Side-chain replacements in a nanobody against a bacterial lipoyl synthase

The target was a bacterial lipoyl synthase, possibly a single domain of it: MRRDNPGTKLEVLVPDFEGNWEALQLVLDERPDVLNHNTETVPRLYRRVRNRADYARSLELLRRAGEYRDRCHPAMFTKSGIMLGLGESLEEVRQALRDVREQGTDILTVGQYMRPTMKHLPVERYWSPEEFEGLRQEALSLGYRFVEAGPLVRSPYHAGRHRAGAEGACGHHS

The starting binder was a nanobody of 114 residues: QVQLQESGGGLVQAGGSLRLSCAASGSTSNIDYMGWYRQAPGKQREFVAISVGDIDAYAGSVKGRFTISRDNAKNTVYLQMNSLEPEDTAVYYCNVDVNNEDYWGQGTQVTVSA

The site ran along a target strand around L13, through a loop bearing P15 and F17, to a helical face formed by A23, L26, V27 and E30. The nanobody's CDR1, CDR2 and nearby framework covered this stretch, while CDR3 reached the target's loop residues N38, R50 and P116. Residues are numbered sequentially along each chain, not by an antibody convention.

All complexes described here were modeled, and every binding outcome is a prediction drawn from them, not a measurement. Each design was made from the best design so far and compared with it.

The first design, Y33F in CDR1, was predicted to diminish binding sharply. The tyrosine had rested against the target's L13 and P15. The phenylalanine met P15 and F17 instead, and the whole nanobody shifted, with its F47 leaving target F17 for L26. Only a hydroxyl had been removed, so that group may have helped to seat the ring, although no hydrogen bond to it was identified.

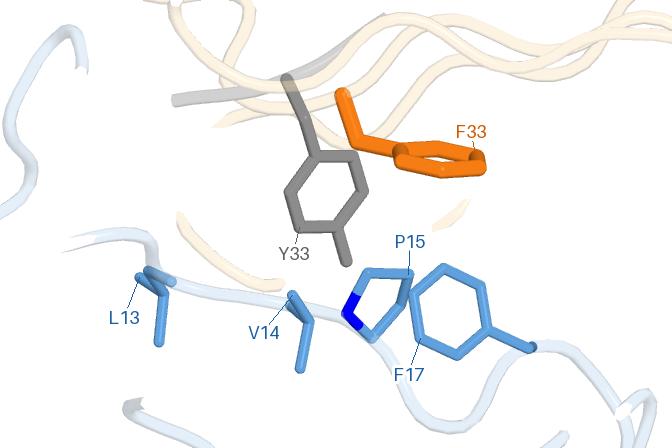
Y33F is shown with target L13, V14, P15 and F17, with the old side chain gray, the new one orange and target residues blue. Each close-up shows one of several predicted models, with close polar atoms joined by dashes; only those that persist from model to model count as bonds in the text.

Y33Q underperformed the starting design in silico by a wide margin. The modeling could not place this nanobody reliably, leaving no new contacts to interpret. Glutamine is polar like tyrosine, but lacks the flat ring that had lain against target L13 and P15.

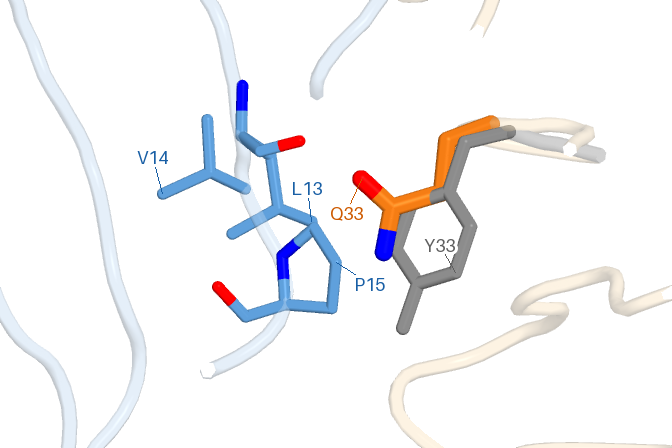
Y33Q is shown with target L13, V14 and P15.

Y33T was predicted to be very harmful, and its position on the target was also uncertain. Threonine offers a hydroxyl on a much shorter side chain. Apparently neither a ring nor a hydroxyl alone could stand in for tyrosine, and the starting design remained the best so far.

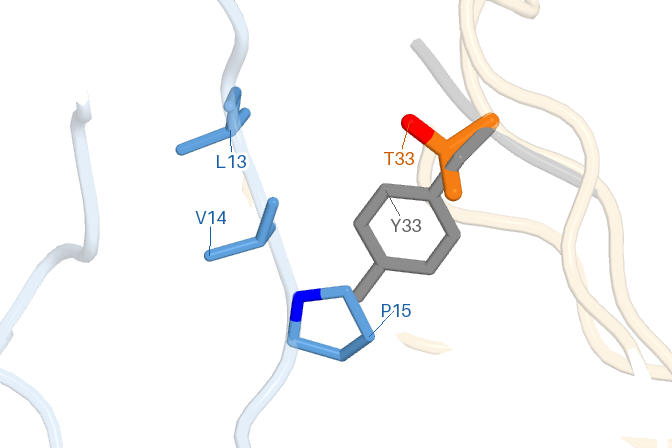
Y33T is laid onto the earlier design's pose, beside target L13, V14 and P15.

The replacement E101F, in CDR3, was predicted to boost binding. The glutamate had leaned on the target's P116 without forming a salt bridge. The phenylalanine kept that contact and added Y113 and H120, while the nanobody's Y37 picked up target F17. Proline, tyrosine and histidine all offer ring faces, which probably suited an aromatic partner better than a carboxylate. E101F was carried forward.

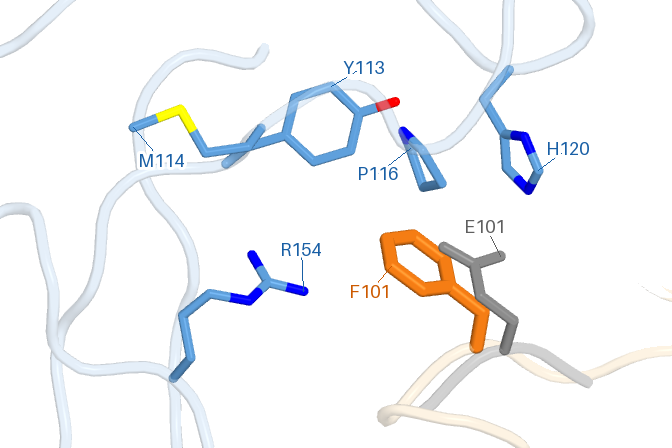
E101F is shown with target Y113, M114, P116, H120 and R154.

D54Y, in CDR2, left predicted binding about the same. The aspartate had only grazed the target's M1 and R3, whereas the tyrosine lay against L10, R161 and A164. Elsewhere, the nanobody's Y33 lost touch with target V14, Y37 lost F17, and R45 lost a hydrogen bond to the backbone of R52. Gains and losses may have canceled, and the replacement was not kept.

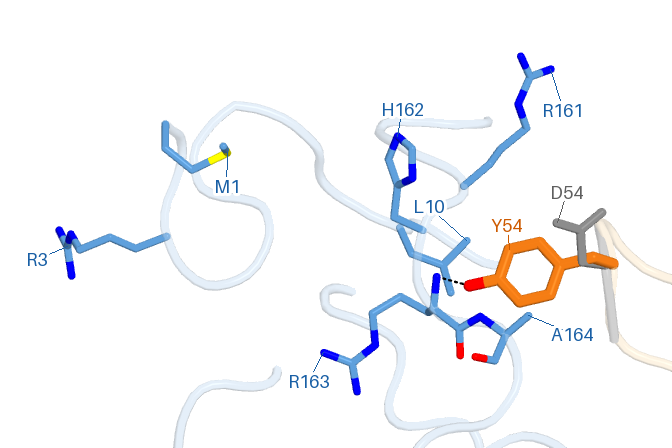
D54Y is shown with target M1, R3, L10 and R161 through A164.

The design with V52L, also in CDR2, outperformed the best design so far in silico. Valine had reached only the target's V12, but the longer leucine also met V14 and V27, spanning strand and helix. Filling this hydrophobic space likely outweighed the contacts that lapsed, between nanobody Y33 and target V14, and between nanobody Y37 and I50 and target F17. The best design so far now carried E101F + V52L.

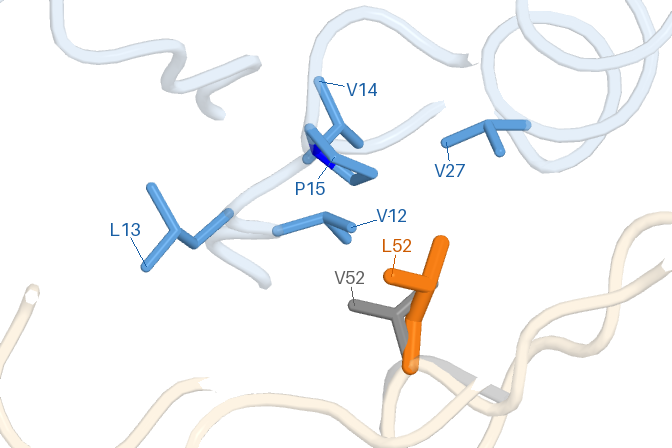
V52L is shown with target V12, L13, V14, P15 and V27.

D54G was predicted to be harmless, though no help. By now the aspartate had no lasting contact with the target, and glycine merely brushed M1. With both a large ring and no side chain tolerated, position 54 seemed to contribute little, and the aspartate stayed.

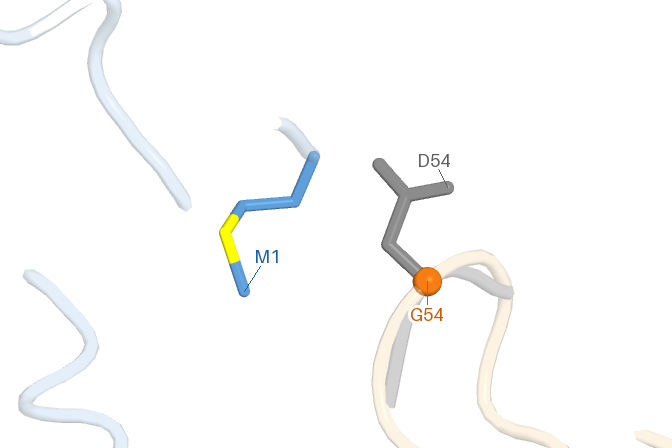
D54G is shown with target M1.

With D32N in CDR1, predicted binding hardly moved. Asparagine sat against the target's L13 just as aspartate had, suggesting that the negative charge was not needed beside this nonpolar residue. The nanobody's Y33 regained target V14, while its F101 lost H120. The replacement was not retained.

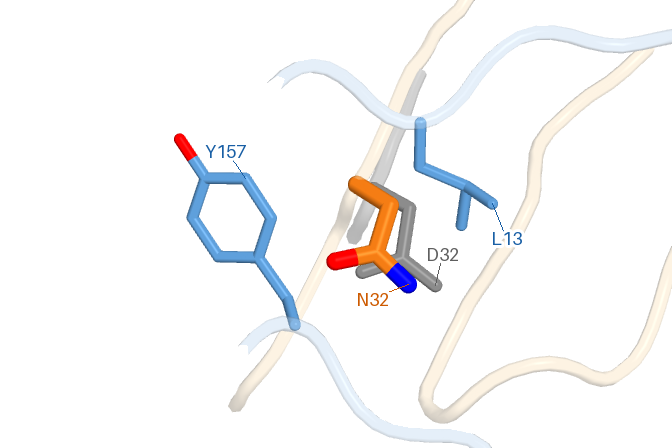
D32N is shown with target L13 and Y157.

Y103F, in CDR3, performed on a par with the best design so far in silico. Tyrosine had skimmed the target's H120, and phenylalanine settled more fully against it, with nanobody Y33 again reaching V14. Unlike the hydroxyl at position 33, this one appeared dispensable, but removing it earned no place in later designs.

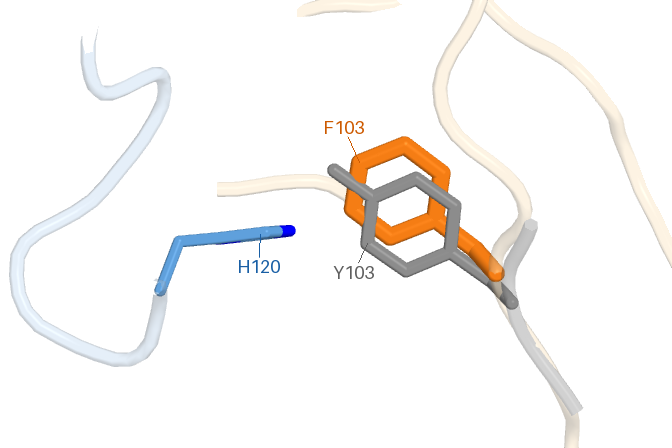
Y103F is shown with target H120.

The CDR2 replacement Y58L was predicted to be neutral. The tyrosine had made only glancing contact with the target's A23 and L26, and leucine did the same with L26 alone. Nanobody Y33 and I50 recovered their contacts with V14 and F17, respectively, to no evident benefit. Position 58 probably lay too near the rim to matter much, and tyrosine was kept.

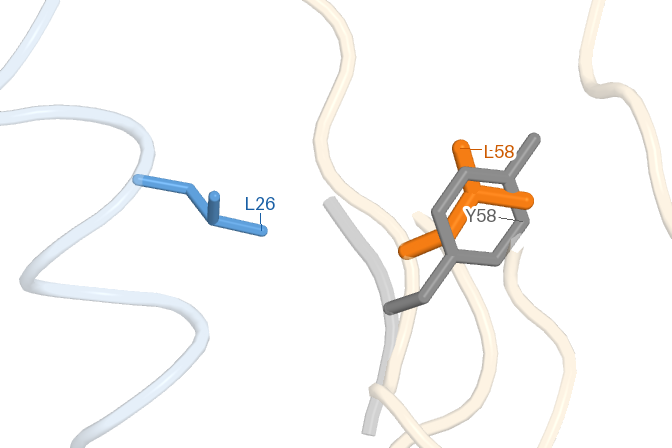
Y58L is shown with target L26.

A59L, one position along, was predicted to be harmful and was dropped. Both alanine and leucine only just reached the target's N20, while nanobody I50 gained target F17 and D54 gained H162. These contacts do not explain the decline.

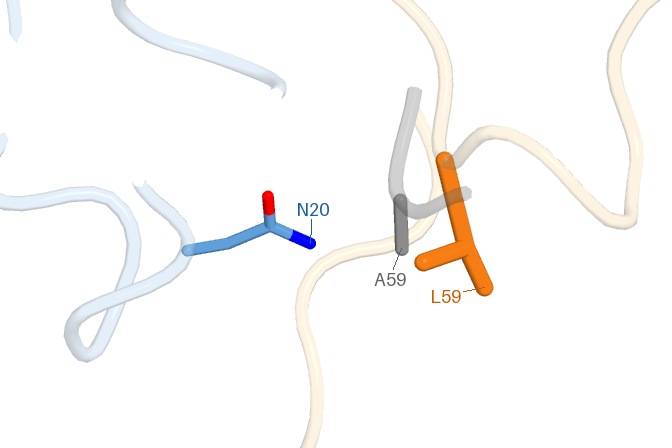
A59L is shown with target N20.

For D102F in CDR3, the prediction was greatly diminished binding, and no dependable placement on the target emerged. The aspartate had formed a salt bridge with target R50 in the starting complex, though it was only in marginal contact in the best design so far. Its charge may still have mattered near that arginine, or the bulky ring may have disturbed the loop. Either way, an aromatic ring that suited position 101 did not suit its neighbor.

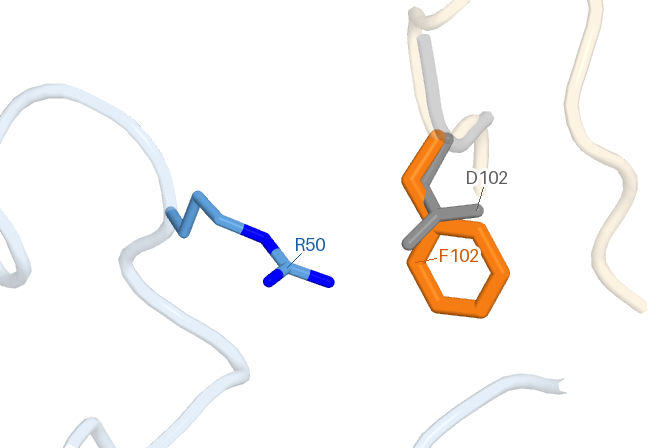
D102F is laid onto the earlier design's pose, beside target R50.

Y33P underperformed the best design so far in silico. Where tyrosine had covered the target's L13 and P15, proline scarcely reached L13 and Y157, and the adjacent nanobody D32 lost its own contact with L13. Proline is short and constrains the backbone, so it may have reshaped CDR1. Like the other replacements here, it presumably could not reproduce tyrosine's fit, and it was set aside.

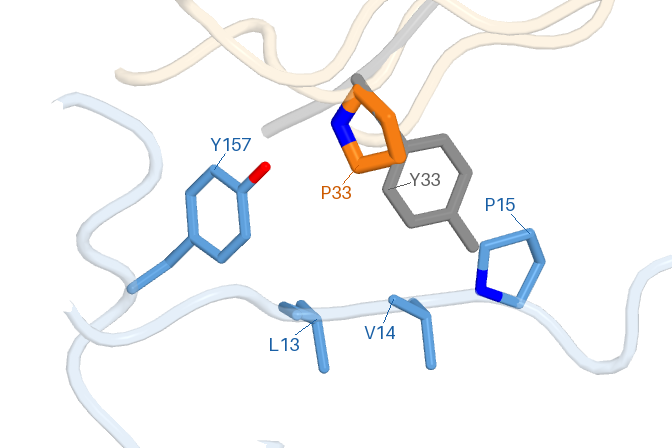
Y33P is shown with target L13, V14, P15 and Y157.

N99G, in CDR3, made no appreciable difference to predicted binding. Neither asparagine nor glycine held a persistent contact with the target, so there was probably little to lose. The best design so far was unchanged.

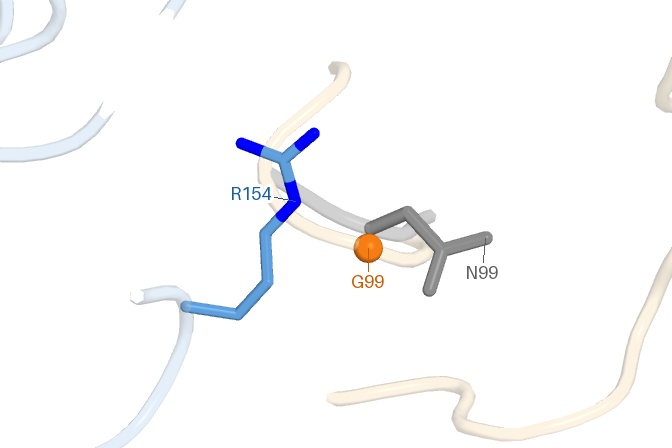
N99G is shown with target R154.

L52S was predicted to be severely harmful. Serine formed a hydrogen bond to the backbone of target L13, but gave up leucine's contacts with V12, V14 and V27. New contacts from nanobody Y33, I50 and I55, to target V14, F17 and L10 respectively, did not compensate. Together, valine, leucine and serine suggested that this position depended on nonpolar bulk, which a hydrogen bond could not replace.

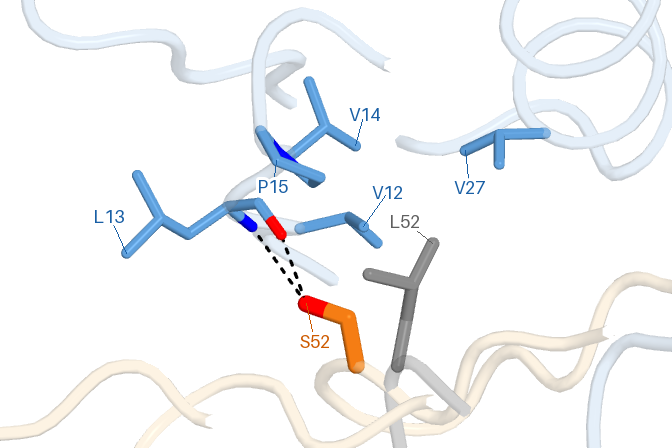
L52S is shown with target V12, L13, V14, P15 and V27.

The best design overall carried E101F + V52L. It far outperformed the starting nanobody in silico, and its interface was modeled with confidence. Its sequence was: QVQLQESGGGLVQAGGSLRLSCAASGSTSNIDYMGWYRQAPGKQREFVAISLGDIDAYAGSVKGRFTISRDNAKNTVYLQMNSLEPEDTAVYYCNVDVNNFDYWGQGTQVTVSA

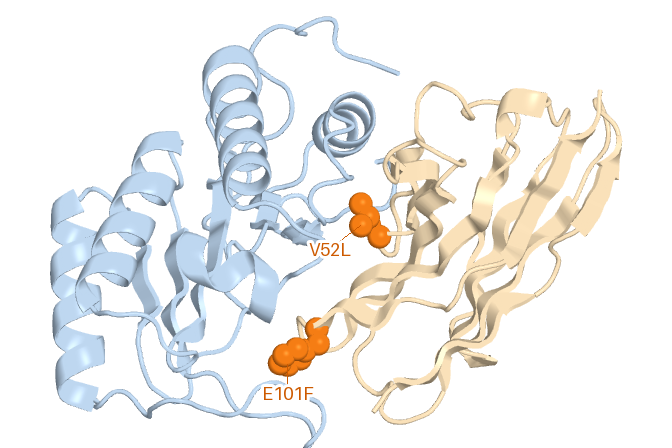
The whole final complex is shown with the target pale blue, the nanobody pale orange and the side chains that differ from the start as orange spheres.

For this target, the predictions favored a binder with tyrosine at position 33 against target L13 and P15, a hydrophobic side chain of leucine's reach at 52 among V12, V14 and V27, and an aromatic ring at 101 against Y113, P116 and H120. Around these, nanobody F47, I50, I55 and A57 covered the target's P15 loop and adjoining helix, and N100 hydrogen-bonded to N38, although none of them was varied. Binder positions 32, 54, 58, 99 and 103 tolerated the replacements tried without predicted gain, even when contacts were added. The predictions argued against replacing Y33, even with phenylalanine, against a small polar residue at 52, and against trading A59 or D102 for a bulky hydrophobic one.